# Reshaping a minibinder for a bacterial nucleotidyl transferase domain

The target is a bacterial polymerase nucleotidyl transferase domain-containing protein.

Target sequence: MANPLLDIPPDHLQIVRYILQKHVPQYEVWAFGSRVKGTTKKYSDLDLCVISDSPLDFSIVGAMADDFSDSDLPWKVDIVDWATTSESFRKIIEHNKVVVQQRQI

Starting minibinder: QIYPDGFTPEEYRLYHFGKLRSAVNSLLANLDILPPRLKRLFRRLYRRGFLTRFFDRMIEDAARRYGLPEEKARALRREVRRRLFEIFEGQ

All structures and outcomes here come from computer models, and none has been checked in the lab.

## 1. What does D5E + S22A do?

This mutant is predicted to bind worse than the starting design, which remains the baseline. In a binder loop, D5 rests against target S34 and hydrogen-bonds to T39 and S44, while S22, in the binder's first helix, hydrogen-bonds to target T84. Glutamate lengthens one side chain and alanine strips the hydroxyl from the other, but the mutant cannot be placed reliably, and either change could be responsible.

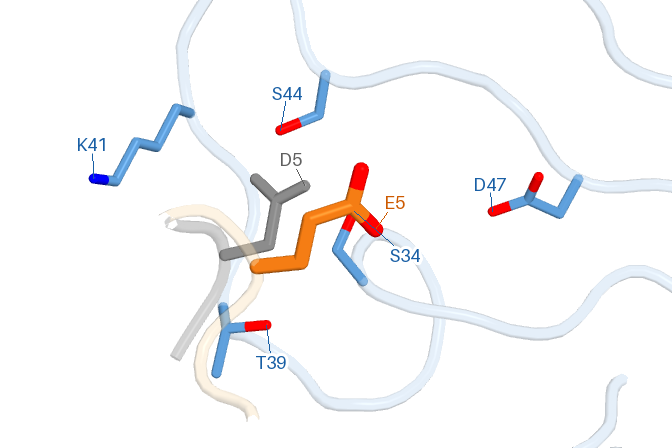
D5E beside target S34, T39 and S44, with the old side chain in gray, the new one in orange and target residues in blue. Throughout, dashed lines are the polar contacts of just the one model drawn; only those that persist from model to model count as bonds in the text.

## 2. How does F7M fare?

F7M is expected to reduce affinity and is dropped. The binder's loop residue F7 lies against target K37. A flat ring may cover lysine's hydrocarbon stem better than flexible methionine does, though the mutant's position is too uncertain to confirm this.

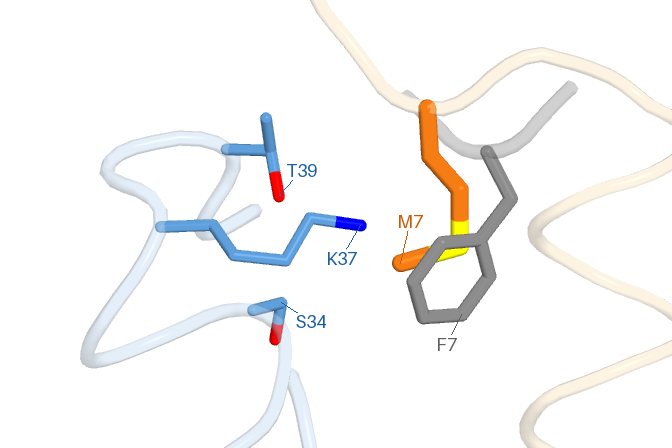
F7M near target S34, K37 and T39.

## 3. What comes of L14F + A29N?

The pair is inferior by the score, so the baseline stands. On the binder's first helix, L14 meets target I92 and A29 meets target P55. Both replacements are larger, and asparagine adds polarity beside a proline, but no dependable complex emerges to show which matters.

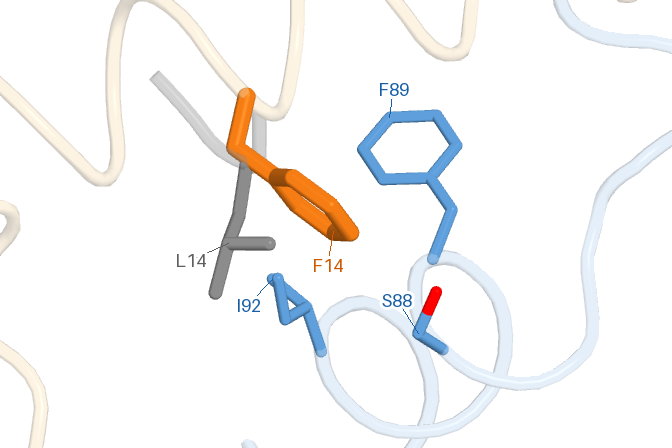
L14F with target S88, F89 and I92.

## 4. What happens with D5H?

D5H is predicted to bind worse and is set aside. It swaps the binder's small, charged aspartate for a ring next to target S34, T39 and S44. Histidine may fit this loop poorly, although the binding geometry is unresolved and the cause stays open.

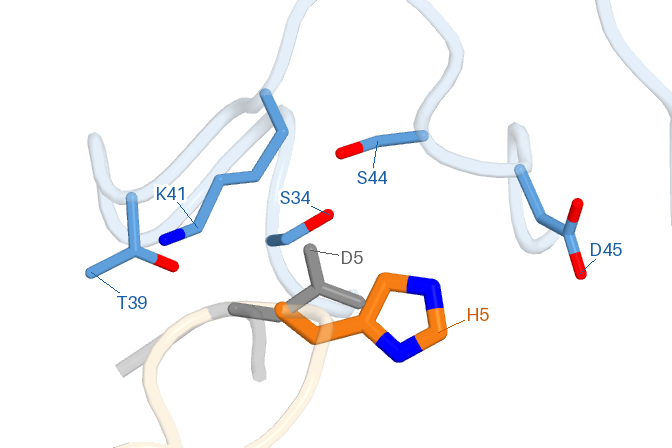
D5H alongside target S34, T39 and S44.

## 5. Where does S26F take the design?

S26F is expected to enhance affinity greatly, and it becomes the baseline. Serine at this first-helix position only grazes target F58, D81 and T84. Phenylalanine presses against all of them and also reaches L56 and V61.

The ring probably fills a largely hydrophobic hollow that serine leaves empty. The gain comes even though binder N25 loses its hydrogen bond to the target T84 backbone, and the side-chain bond from binder S22 shifts from T84 to T85.

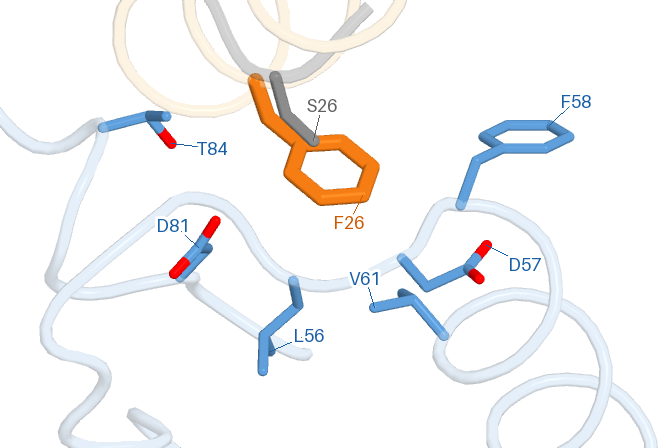
S26F among target L56, F58, V61, D81 and T84.

## 6. What is the effect of L14A + R21E?

This mutant is superior by the score, and both first-helix changes carry forward. In the S26F baseline, binder L14 has no stable partner, and its replacement only brushes target I92. Binder position 21 skims target S86 as either arginine or glutamate. Nearby, the S22 side-chain bond returns to target T84, while binder N25 stops leaning on that residue. These small shifts do not explain the gain, and neither change can take the credit alone.

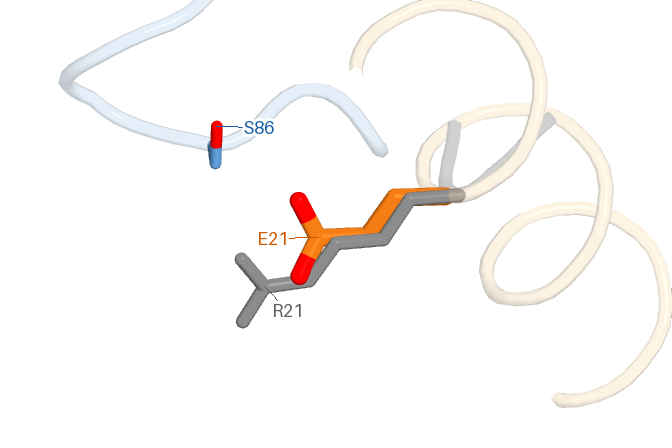
R21E next to target S86.

## 7. How does F26R compare?

F26R is predicted to bind far worse, so phenylalanine stays. The binder's arginine still reaches target V61, D81 and T84 but gives up L56 and F58, and it forms no salt bridge with D81. This site seems to reward a broad hydrophobic face, which a long charged chain cannot supply.

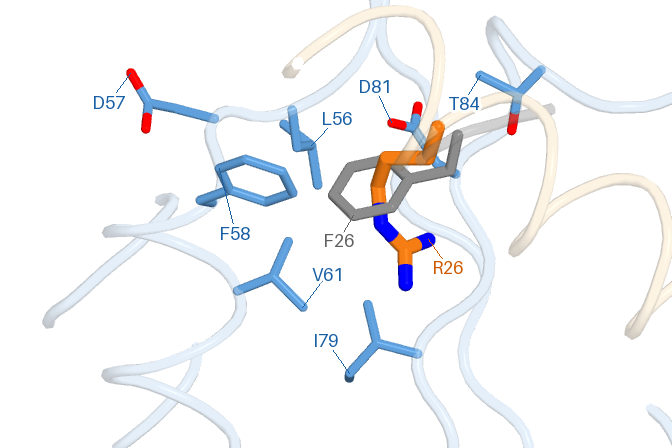
F26R with target L56, F58, V61, D81 and T84.

## 8. What about K19R + L27F?

The combination is far inferior by the score and is not kept. Like lysine, arginine at binder position 19 forms salt bridges with target D47 and D78 and lies against F89. Further along the helix, position 27 touches target F58 either way. Binder Y15 gains contact with target F89 and I92, and the S22 side-chain bond moves to T85. With the main partners preserved, the contacts offer no clear reason for so large a drop.

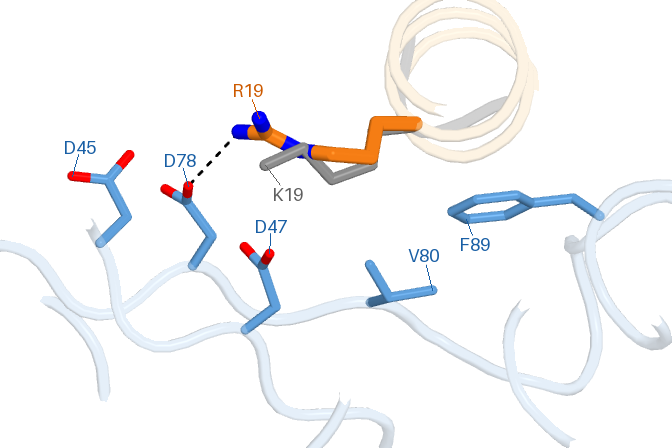
K19R near target D47, D78 and F89.

## 9. What does G18E bring?

G18E is expected to reduce affinity sharply, and glycine is retained. In the binder's first helix, G18 scarcely meets target F89. Glutamate makes fuller contact, but binder S22 trades its hydrogen bonds to target T84 for a bond to T85, and binder R65 ends up near the similarly charged target K76. A side chain here may nudge the helix out of its seat.

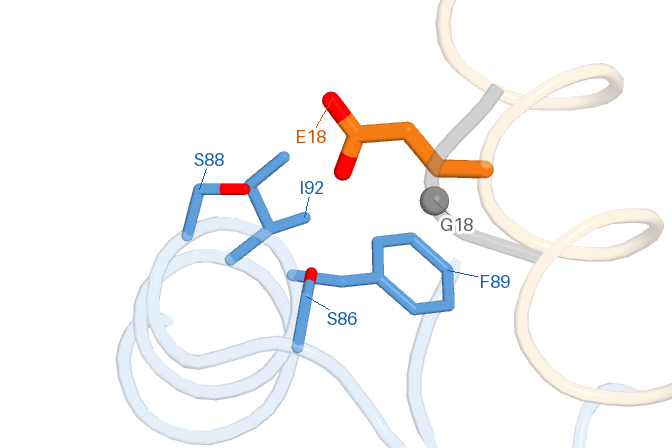
G18E beside target S86, S88, F89 and I92.

## 10. How does Y15F turn out?

Y15F is predicted to bind better and joins the baseline. Tyrosine on the binder's first helix lies over target F32 and G33 and hydrogen-bonds to D47. Phenylalanine keeps the ring contacts and simply rests against D47. A hydroxyl must shed water to enter an interface, and its hydrogen bond here may not repay that cost.

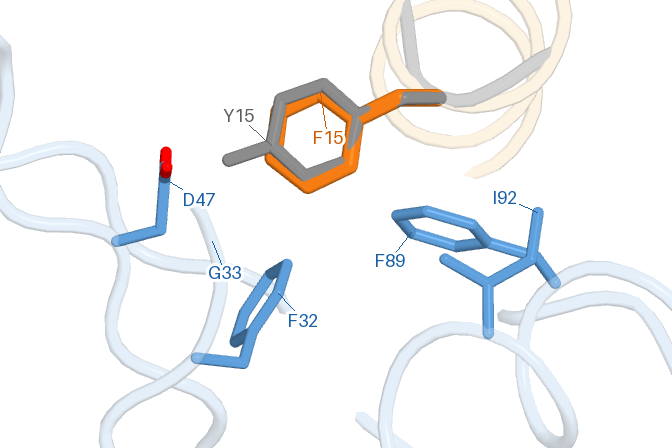
Y15F with target F32, G33 and D47.

## 11. What follows from S22L?

S22L is far inferior by the score, so serine remains. Binder S22 hydrogen-bonds to target T84 through both backbone and side chain, and it sits against T85. Leucine is bulkier and has no hydroxyl, which probably suits this close polar contact badly, but the mutant has no trustworthy bound structure to inspect.

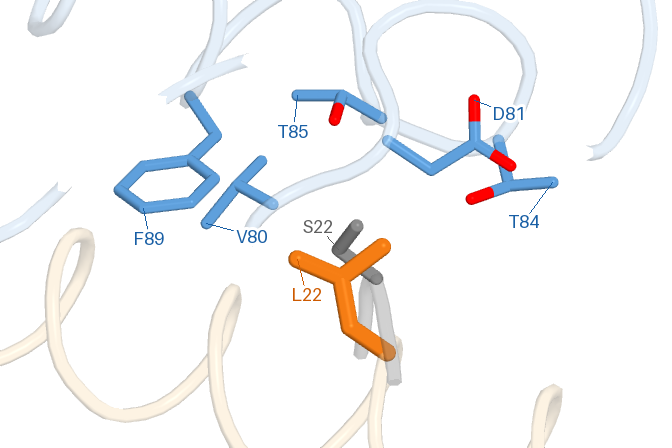
S22L near target D81, T84 and T85.

## 12. Does D5V make a difference?

D5V is about level by the score, and the baseline keeps aspartate. Valine gives up the binder loop's contact with target S34 and its hydrogen bonds to T39 and S44, leaving only a faint touch on T39. Those bonds apparently add little in this baseline. The earlier D5H penalty may reflect histidine itself or the different design it was tried in.

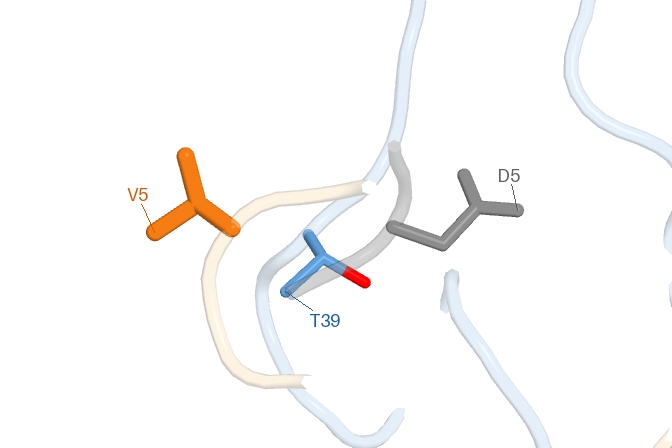
D5V beside target T39, with the old binder superimposed on the new pose.

## 13. What is the result of A14Y + N30D?

This mutant is predicted to bind much worse and is discarded. Binder Y14 gains a hydrogen bond to target S88 and firmer contact with I92. Binder N30, however, bonds to the target backbone at L56 and F58, and aspartate keeps only the F58 bond. Unlike asparagine, it cannot donate a hydrogen to a backbone carbonyl. That is a plausible cost, though the bulky tyrosine could also contribute.

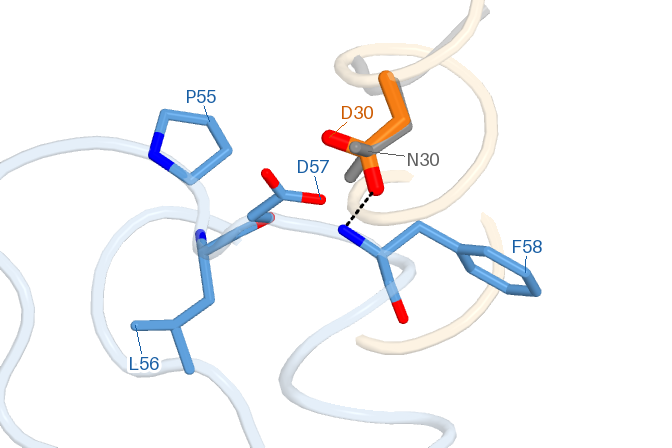
N30D along target P55, L56, D57 and F58.

## 14. How does G6L + E21L play out?

The pair is expected to reduce affinity greatly, and neither change is kept. The binder's loop residue G6 only skirts target K37 and T39, and its helical E21 makes glancing contact with T84 and S86. Leucine might restrict the loop or leave a greasy surface in water, but without a reliable placement both ideas are guesses.

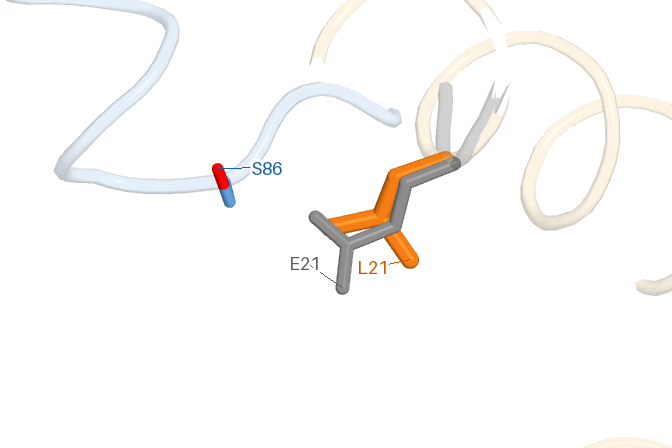
E21L near target S86, with the mutant superimposed on the earlier design's pose.

## 15. What does G18W do?

G18W is predicted to bind far worse, leaving the baseline as it is. Tryptophan puts the largest side chain where the binder's glycine just reaches target F89, and no convincing arrangement results. Together with G18E, this suggests that the helix passes too close to the target to take much bulk here.

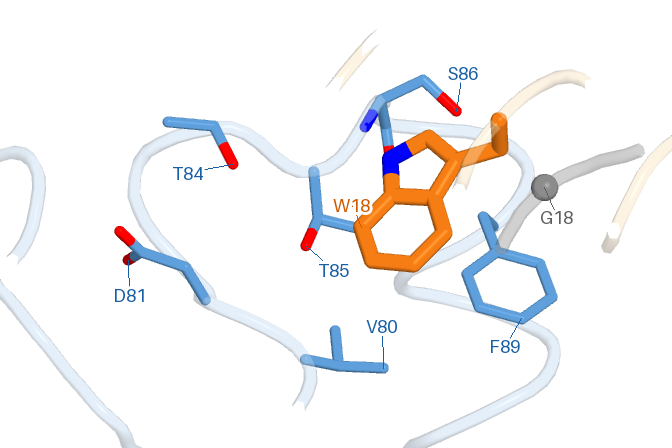
G18W with target T84, T85, S86 and F89.

## 16. Where does D5R + F26Y land?

This mutant is inferior by the score and is not adopted. Binder R5 keeps the backbone bond to target T39 but loses S34 and S44. Binder Y26 retains the ring's contacts, adds target P55 and hydrogen-bonds to the L56 backbone, while binder N30 loses its bonds to L56 and F58. The new hydroxyl may displace N30, although its effect cannot be separated from that of D5R.

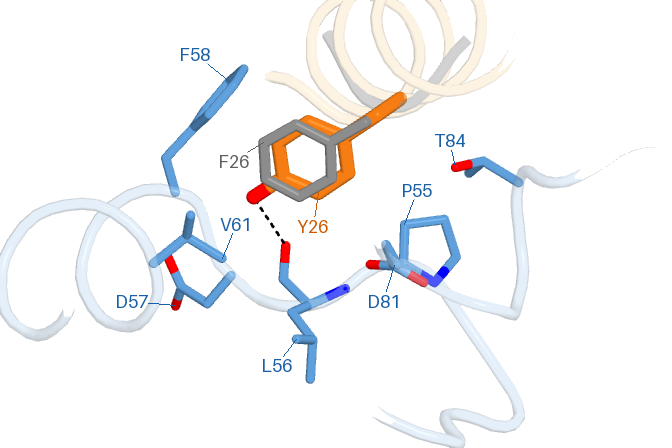
F26Y among target P55, L56, F58 and V61.

## 17. How does K19R + A29I fare?

The combination is expected to reduce affinity substantially, so the baseline holds. Binder R19 keeps lysine's partners and adds a salt bridge to target D45, while I29 extends from target P55 to T84. Yet binder N30 loses its bonds to the target backbone, and the S22 side chain switches to target T85. Both mutants containing K19R fall far behind, which casts suspicion on arginine without isolating it.

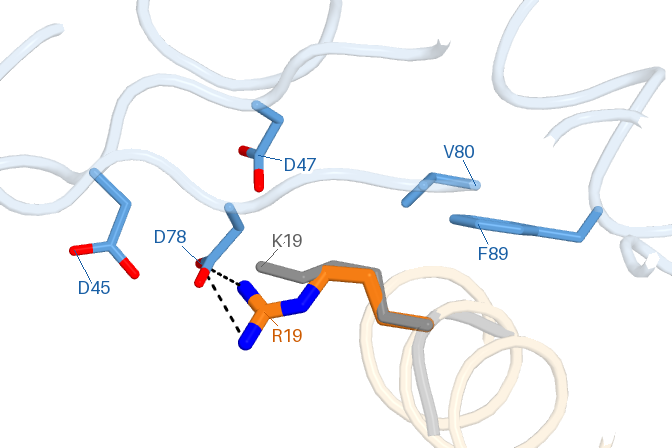
K19R with target D45, D47, D78 and F89.

## What does this target want from a binder?

The top-ranked design carries L14A + Y15F + R21E + S26F and is predicted to bind far better than the start, with a confidently modelled interface.

Final sequence: QIYPDGFTPEEYRAFHFGKLESAVNFLLANLDILPPRLKRLFRRLYRRGFLTRFFDRMIEDAARRYGLPEEKARALRREVRRRLFEIFEGQ

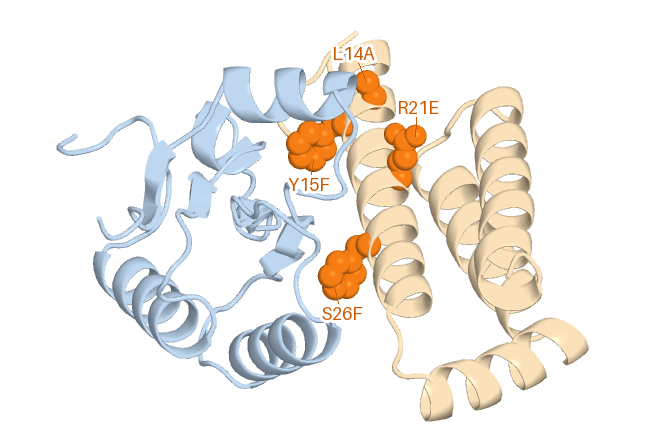
The final complex, with the target in pale blue, the binder in pale orange and side chains that differ from the start as orange spheres.

The predictions favor a first helix anchored by plain aromatic rings. Phenylalanine at binder position 26, against target L56, F58 and V61, gives the clearest gain, and another at 15 covers target F32 and G33. Binder L27 and A29 add nonpolar contact with target F58 and P55, while F7 in the loop lies on K37.

The favored polar residues on the binder are lysine at 19 for target D47 and D78, serine at 22 for T84, and asparagine at 30 for the L56 and F58 backbone. The evidence for positions 19 and 30 comes only from paired changes, as does the preference for A14 and E21. Position 5 accepts valine about as well as aspartate.

The predictions argue against bulk at binder positions 18 and 22, arginine at 26 and methionine at 7. They also counsel caution with extra hydrogen bonds and salt bridges, since several mutants gain them, lose existing bonds nearby and rank lower.